# Fitting a nanobody to a blue copper domain

The target is a blue (type 1) copper domain-containing protein from Myxococcota, possibly just one domain of it. The binder is a 124-residue nanobody. Every structure and every change in binding described here comes from a prediction model, not from laboratory measurement.

Target sequence: MRLPLALSVLLATTACGGDDGGGTAVDAPSSTVARVQCGGATIAGTVTAPGFAFTPMATTISVGQVVQFMMPATHNAISDEGLFTADFNATVCYRFDAARTYPFHCGPHGFTGTIVVQ

Starting nanobody: QVQLQESGGGLVQAGGSLKLSCTASGLISSIVDLGWFRQIARKKREFVASILVSSGRTNYLDSVKGRFIISRDDAKNTLYLQMNSLKPEDTAVYYCAAGLKLPVGGTLEDAEYWGQGTQVTVSS

Structure prediction before any mutation:
């Protein structure tokens, strides 16, 4: 009876590197978007909606910066990914901690905007 | 109070063009935004395009960008939607909408006005 030689495989460490780069960071257990108080925050961008569009339609900020949403009675802002919400008549602030684009829309009207974090 | 009246709907072949009009009357000095929405059968009304009165800045649904052009003629208080390269999926009732600046103490019912709609049908 001839026994087969077992080859020693020391490369099992490749099984734990399957995470995507920046694209899956927003799905991680840690929050990538955090609600903060607007008072005392340094506001890097302000989003309003004077009509059927967000102003600006795209807001570009750096990682860790804060966006203020100032919504009128007629419009809200809802993250397409469920990461943030600014209700009708609300002023709310969010800090964005991951570099990516965050799409959002007005619930009743459907027009869109983005927070571009870089 | 604002009244909006759409016109220019009809039947058109795929690849064709159509121009919608919407004439505004009443308290039109309070209008801050004008837009087009559409309702495809058995679906919720969806945003198509808008134009901000103060700046002329436009906004479009992604699927109509490059095919539809919103514009207005202030002298006629008329909003237009030029629809080019029409597809069967553009078949809908198209509505004109006006967003108003709310007065102090105003309600949401005072903030938006809608036309009656005009049917656009695109045959394949």
């Amino acid at each position: 009876m001839r026994l087969p030689l077992a080859l020693s495989v020391l490369l099992a460490t490749t099984a734990c590197g399957g995470d995507d780069g920046g694209g899956t960071a927003v799905d991680a257990p840690s929050s990538t978007v955090a609600r903060v108080q607007c008072g005392g925050a340094t506001i890097a961008g302000t989003v309003t909606a004077p009509g059927f569009a967000f102003t600006p339609m795209a807001t570009t900020i750096s990682v860790g910066q804060v966006v203020q949403f100032m919504m009128p009675a007629t419009h809200n802002a809802i993250s397409d990914e469920g990461l943030f919400t600014a209700d009708f008549n609300a002023t709310v602030c969010y800090r964005f901690d991951a570099a990516r684009t965050y799409p959002f829309h007005c619930g009743p009207h459907g027009f869109t905007g983005t927070i571009v974090v870089q | 109070q604002v009244q909006l009246q759409e016109s220019g709907g009809g039947l058109v072949q795929a690849g064709g063009s159509l121009k919608l009009s919407c004439t505004a009357s009443g308290l039109i000095s309070s209008i801050v935004d004008l837009g087009w929405f559409r309702q495809i059968a058995r679906k919720k009304r969806e945003f198509v395009a808008s134009i901000l009165v103060s700046s002329g800045r436009t906004n479009y649904l992604d699927s109509v960008k490059g095919r539809f052009i919103i514009s207005r003629d202030d002298a006629k208080n008329t909003l237009y939607l030029q629809m080019n390269s029409l597809k069967p999926e553009d078949t809908a009732v198209y509505y004109c909408a006006a967003g108003l600046k709310l007065p102090v103490g105003g309600t949401l019912e005072d903030a938006e006005y809608w036309g009656q709609g005009t049917q656009v049908t695109v045959s394949s």

Residues are numbered sequentially along each chain, without an antibody numbering scheme.

The starting design sits against the target loop spanning P50 to M57. Binder D33 in CDR1, and S50 and N59 in CDR2, hydrogen-bond to the backbone of target F52, a residue also touched by binder F37 and A97. Binder L52 meets target P50, and binder R57 hydrogen-bonds to target T55. Framework F47 rests on target G110 and F111. In CDR3, L108 touches target T74 and E112 hydrogen-bonds to target H109.

Each candidate is built from and compared with the reference, the best design so far.

## The loops surrounding target F52

Problem: What does L34→V + R57→I, in CDR1 and CDR2, do to the starting design?

Solution: The pair is predicted to be very harmful, and the model cannot place the binder reliably. Binder L34 only grazes target F52, whereas R57 bonds to target T55 and lies against M57. Isoleucine cannot supply that hydrogen bond, which may contribute.

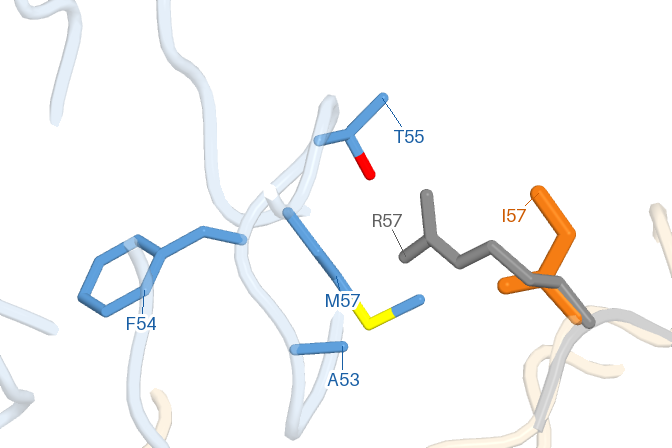
R57→I overlaid on the earlier pose near target T55 and M57, with the old side chain gray, the new one orange and target residues blue. In every panel, a dashed line is a polar contact in that particular model; only those that persist from model to model count as bonds in the text.

Problem: How does V53→T + G99→E, in CDR2 and CDR3, fare?

Solution: It outperforms in silico and becomes the reference. Binder position 53 makes no lasting contact either way. Where G99 hardly reached target F52, E99 lies against F52, T74 and H75 and hydrogen-bonds to the last two. Glutamate seems long enough to pass the aromatic ring and reach polar partners, though the two mutations are not tested separately.

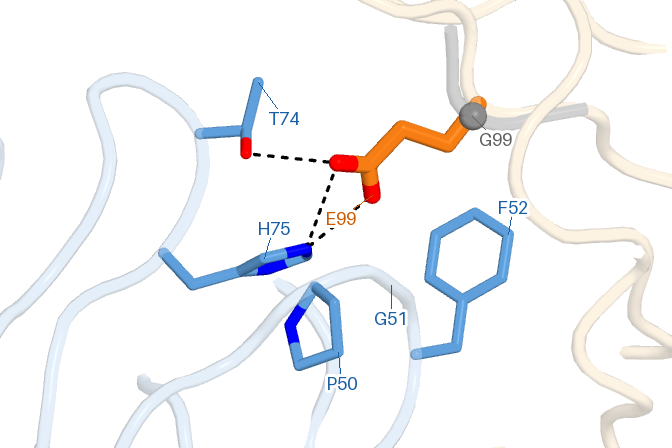
G99→E beside target F52, T74 and H75.

Problem: What about G35→A + E99→D, lengthening a CDR1 side chain and shortening one in CDR3?

Solution: This candidate underperforms in silico. Binder A35 touches target F52 more than glycine did, and binder D110 picks up target A73. However, D99 keeps only F52 and the bond to H75, losing target T74. Aspartate preserves the charge but may lack the reach.

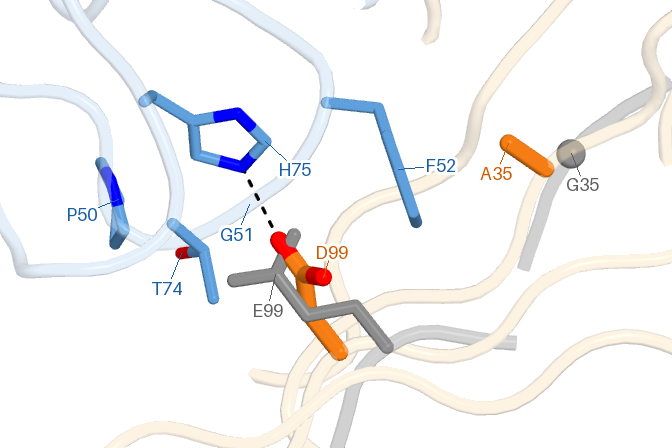
E99→D + G35→A around target F52, T74 and H75.

Problem: Does D33→A + E99→N improve on the reference?

Solution: No, it underperforms by a wide margin in silico. Binder A33 retains target G51 but gives up F52 and its backbone bond. N99 touches target G51 and F52, without the bonds to T74 and H75. Binder N59 also loses its backbone bond and target A53. So much lost polar anchoring plausibly explains the drop.

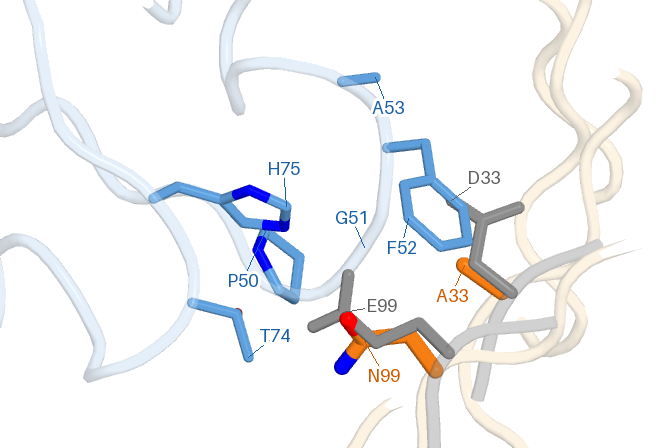
E99→N + D33→A near target G51, F52, T74 and H75.

Problem: What follows from the larger side chains of G35→V + S50→Y?

Solution: They are predicted to be severely harmful, leaving no dependable pose. Binder G35 skims target F52, while S50 touches it and bonds to its backbone. Bulk at either position could crowd out the target's ring.

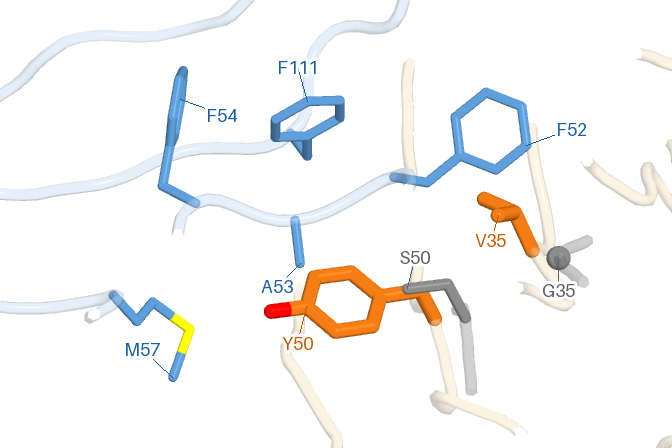
S50→Y + G35→V near target F52, A53 and F111.

Problem: How does D33→N + L52→F + S55→D + A111→T, spanning all three CDRs, compare?

Solution: The set is predicted to be helpful, and all four carry forward. Binder N33 keeps aspartate's contacts and backbone bond, without the charge. Binder F52 covers target P50, G51 and A53, where leucine reached only P50; a flat ring plausibly suits these small residues. T111 firms up a faint contact with target T74, and position 55 stays clear of the target.

Elsewhere, binder F47 gains target F52 and E99 gains G51. Binder R57 leaves target M57, and E99 fits less snugly against T74 while still bonding to it. No single mutation can take the credit.

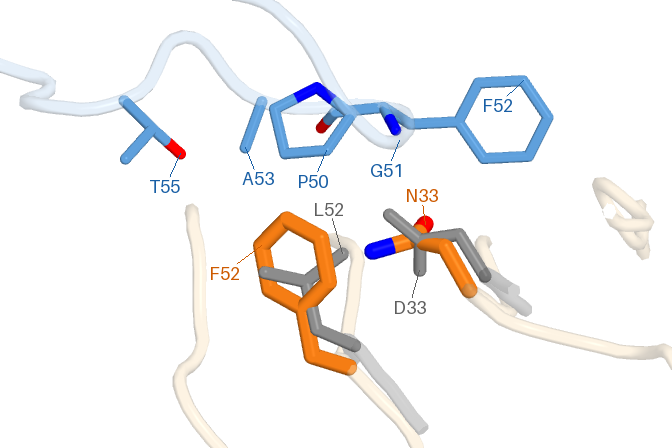
D33→N + L52→F along target P50, G51, F52 and A53.

## CDR1 and its neighbors

Problem: What happens with the hydrophobic pair N33→I + E99→F?

Solution: The candidate underperforms badly in silico, with no trustworthy placement. Binder N33 bonds to the backbone of target F52, and E99 to T74 and H75. Neither replacement side chain can make such bonds, and added greasy surface apparently does not compensate.

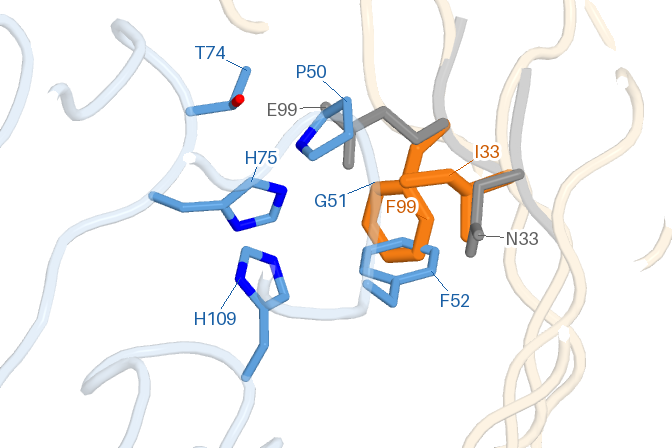
E99→F + N33→I overlaid on the earlier pose near target F52, T74 and H75.

Problem: What is the effect of V32→L + S50→D + F52→V + T111→F?

Solution: The combination is predicted to be very harmful, and its pose is uncertain. Binder V32 only brushes target P50. Aspartate at 50 would put a charge against target F52, valine at 52 would cover less of P50, G51 and A53, and a ring at 111 might crowd T74. Any of these could matter.

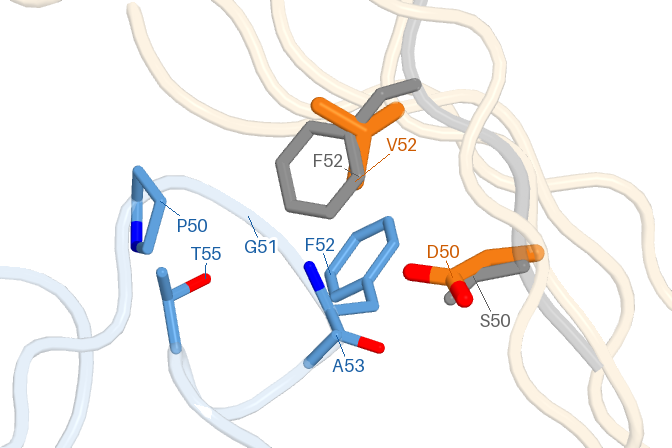
F52→V + S50→D overlaid on the earlier pose near target P50, G51, F52 and A53.

Problem: Where does N33→S + F52→L + D55→S + E99→F land?

Solution: It underperforms heavily in silico and yields no reliable complex. Binder positions 52 and 55 return to residues that earlier designs accommodated, and serine at 33 could still bond to the target backbone. Suspicion falls on F99, which again removes the bonds to target T74 and H75, but it is not isolated.

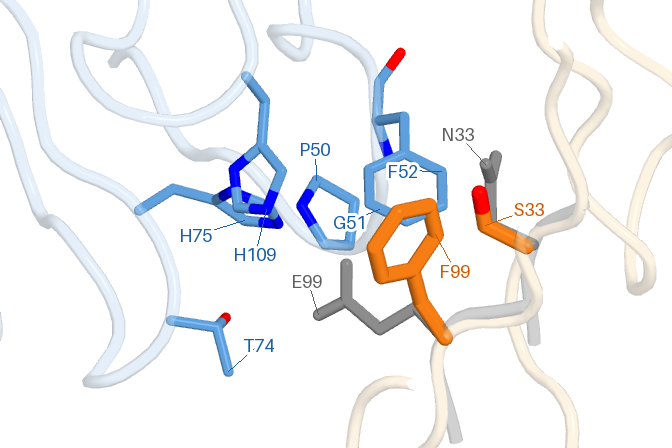
E99→F + N33→S overlaid on the earlier pose near target G51, F52, T74 and H75.

Problem: How do the branched side chains of N33→T + F52→I perform?

Solution: They are predicted to be harmful. Binder T33 touches target G51 and F52 but misses the backbone bond, so a hydroxyl alone does not guarantee it. I52 reaches only target P50. Binder E99 settles against T74 again, but N59 loses its backbone bond and E112 loosens against target H109. The fit appears weaker overall.

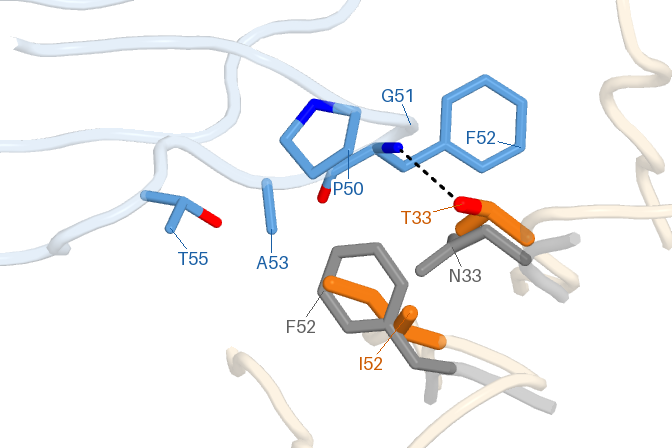
N33→T + F52→I beside target P50, G51, F52 and A53.

## CDR2, CDR3 and the edges of the site

Problem: What does N59→D + T111→G change?

Solution: It underperforms in silico. Binder D59 keeps target M57 but loses A53 and the bond to the F52 backbone, perhaps because aspartate lacks asparagine's hydrogen-bond donor. G111 has no side chain to meet target T74. A new contact between binder E112 and target F52 does not appear to make up for these losses.

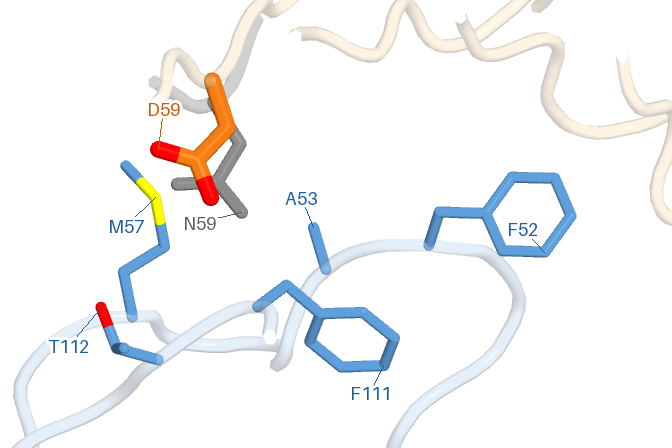
N59→D near target F52, A53 and M57.

Problem: How does L34→F + T58→V + E99→D + E112→P turn out?

Solution: The set is predicted to be severely harmful, with no settled pose. Binder L34 and T58 only skim target F52 and M57, respectively. Shortening E99 may again cost target T74, while proline removes the bond from E112 to target H109 and could distort CDR3.

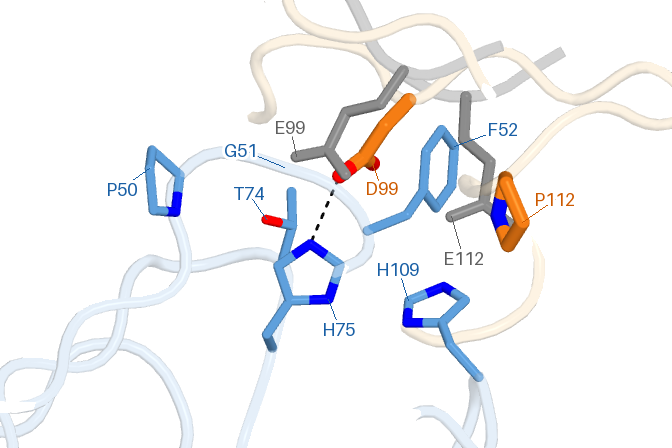
E99→D + E112→P near target T74, H75 and H109.

Problem: And R57→E + N59→T + L108→F + T111→P, split between CDR2 and CDR3?

Solution: It underperforms sharply in silico, and the model finds no convincing arrangement. The mutations reverse the charge facing target T55, shorten the residue spanning A53 and M57, and reshape both L108, against target A73 and T74, and T111, also against T74. Their separate effects are unknown.

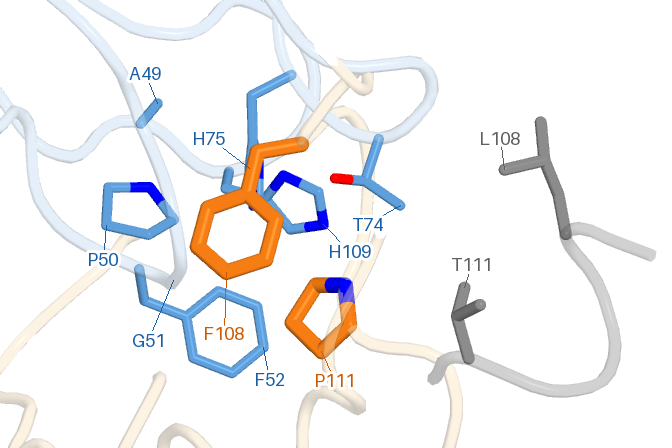
L108→F + T111→P overlaid on the earlier pose near target T74, H75 and H109.

Problem: What comes of N33→S + L108→I?

Solution: The pair outperforms in silico and is adopted as the reference. Binder S33 touches target G51 and keeps the F52 backbone bond, though it no longer leans on that residue. I108 meets target A73 and T74, as leucine did. Binder E99 regains its close fit to T74, while F47 loses target F52 and N59 loses its backbone bond. These contacts do not clearly explain the gain.

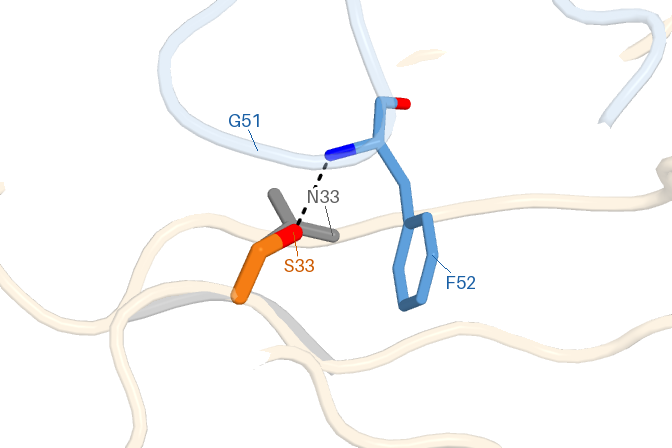
N33→S beside target G51 and F52, with the old binder overlaid on the new pose.

## The CDR2 side of the interface

Problem: Is S50→F + E99→A an improvement?

Solution: It is predicted to be very harmful, and no credible pose emerges. Both mutations remove hydrogen-bonding side chains: binder S50 holds the backbone of target F52, and E99 holds T74 and H75. Phenylalanine may also overfill the space beside the target's ring.

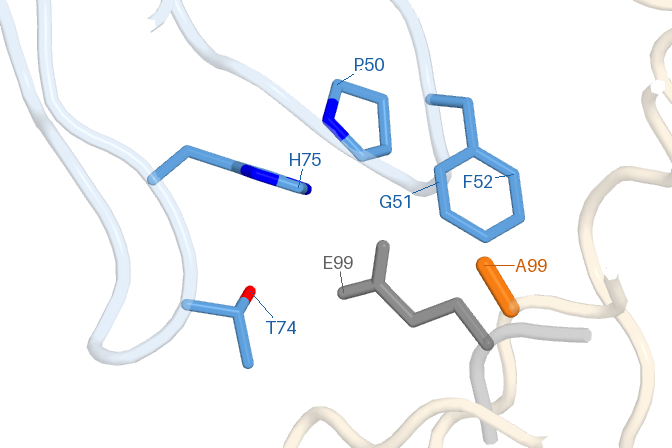
E99→A near target F52, T74 and H75.

Problem: What about reworking CDR2 with S50→M + F52→L + R57→T + N59→Y?

Solution: This underperforms greatly in silico, leaving the placement unresolved. Methionine cannot replace serine's bond to target F52, leucine previously covered only target P50, and threonine may be too short to reach T55. Tyrosine adds bulk by target A53 and M57. The blame cannot be divided.

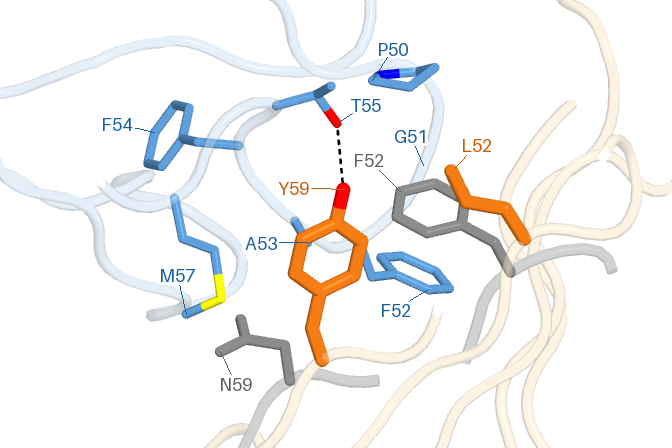
N59→Y + F52→L along target P50, A53, T55 and M57.

Problem: How does G35→P + N59→R + I108→V + E109→D fare?

Solution: The model predicts it to be strongly harmful and cannot position the binder with confidence. Proline could disrupt the binder strand next to target F52, and arginine brings a long, charged side chain to target A53 and M57. Valine offers less surface to target A73 and T74, while binder E109 has no regular contact to lose.

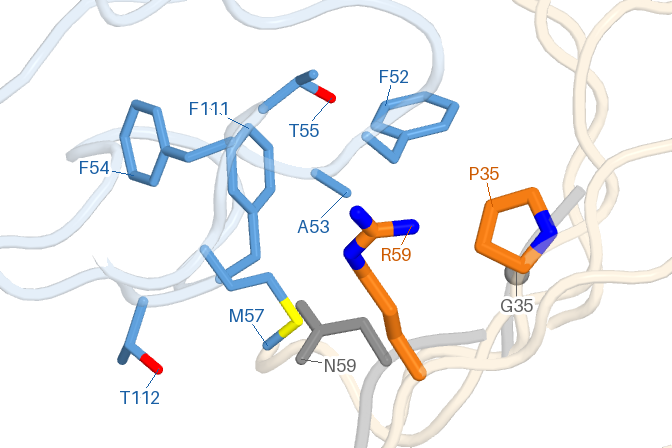
N59→R + G35→P near target F52, A53 and M57.

Problem: What does the neighboring pair T58→S + N59→Y do?

Solution: It is predicted to be harmful. Binder S58 loses threonine's faint contact with target M57. Y59 touches target A53 and M57 just as asparagine did, but binder R57 no longer bonds to T55. One of the mutations may nudge that arginine out of place.

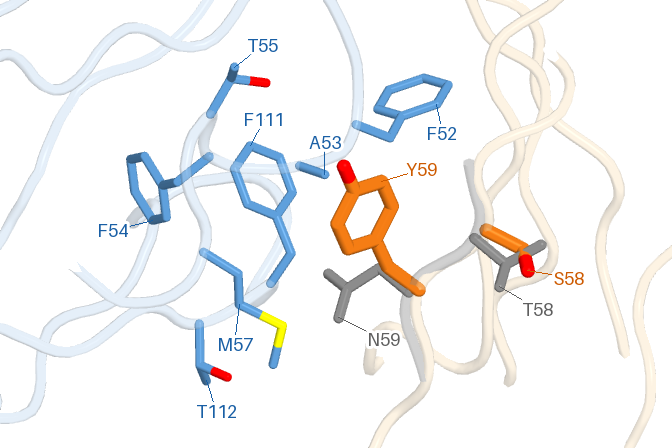
N59→Y + T58→S near target A53, T55 and M57.

## The resulting design

The best design is the candidate that introduced N33→S + L108→I. It outperforms the start by a wide margin in silico and has a confidently predicted interface. In total it carries D33→S + L52→F + V53→T + S55→D + G99→E + L108→I + A111→T.

Final nanobody: QVQLQESGGGLVQAGGSLKLSCTASGLISSIVSLGWFRQIARKKREFVASIFTSDGRTNYLDSVKGRFIISRDDAKNTLYLQMNSLKPEDTAVYYCAAELKLPVGGTIEDTEYWGQGTQVTVSS

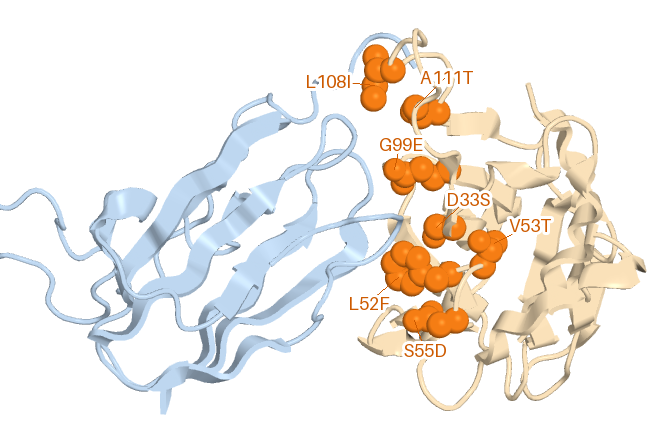
The whole final complex, with the target pale blue, the binder pale orange and side chains that differ from the start as orange spheres.

## What this target wants

The predictions favor enclosing target F52 with binder F37, A97 and E99, while small polar residues bond to its backbone: serine at 50, and serine, asparagine or aspartate at 33. They also favor glutamate at 99, long enough to bond to both target T74 and H75.

Around that center, the best design has an aromatic ring at binder position 52 over target P50, G51 and A53, R57 bonding to T55, and N59 against A53 and M57. Binder F47 covers target G110 and F111, and E112 bonds to H109. An aliphatic side chain at 108 meets target A73 and T74, and threonine at 111 adds to the T74 contact.

The predictions disfavor bulk or charge at binder position 50, larger residues at 35, shorter or nonpolar ones at 99, and replacements for R57 or N59. They also disfavor a residue at 33 that drops the backbone bond. Since every candidate combines mutations, these preferences are inferred from patterns and are not isolated effects.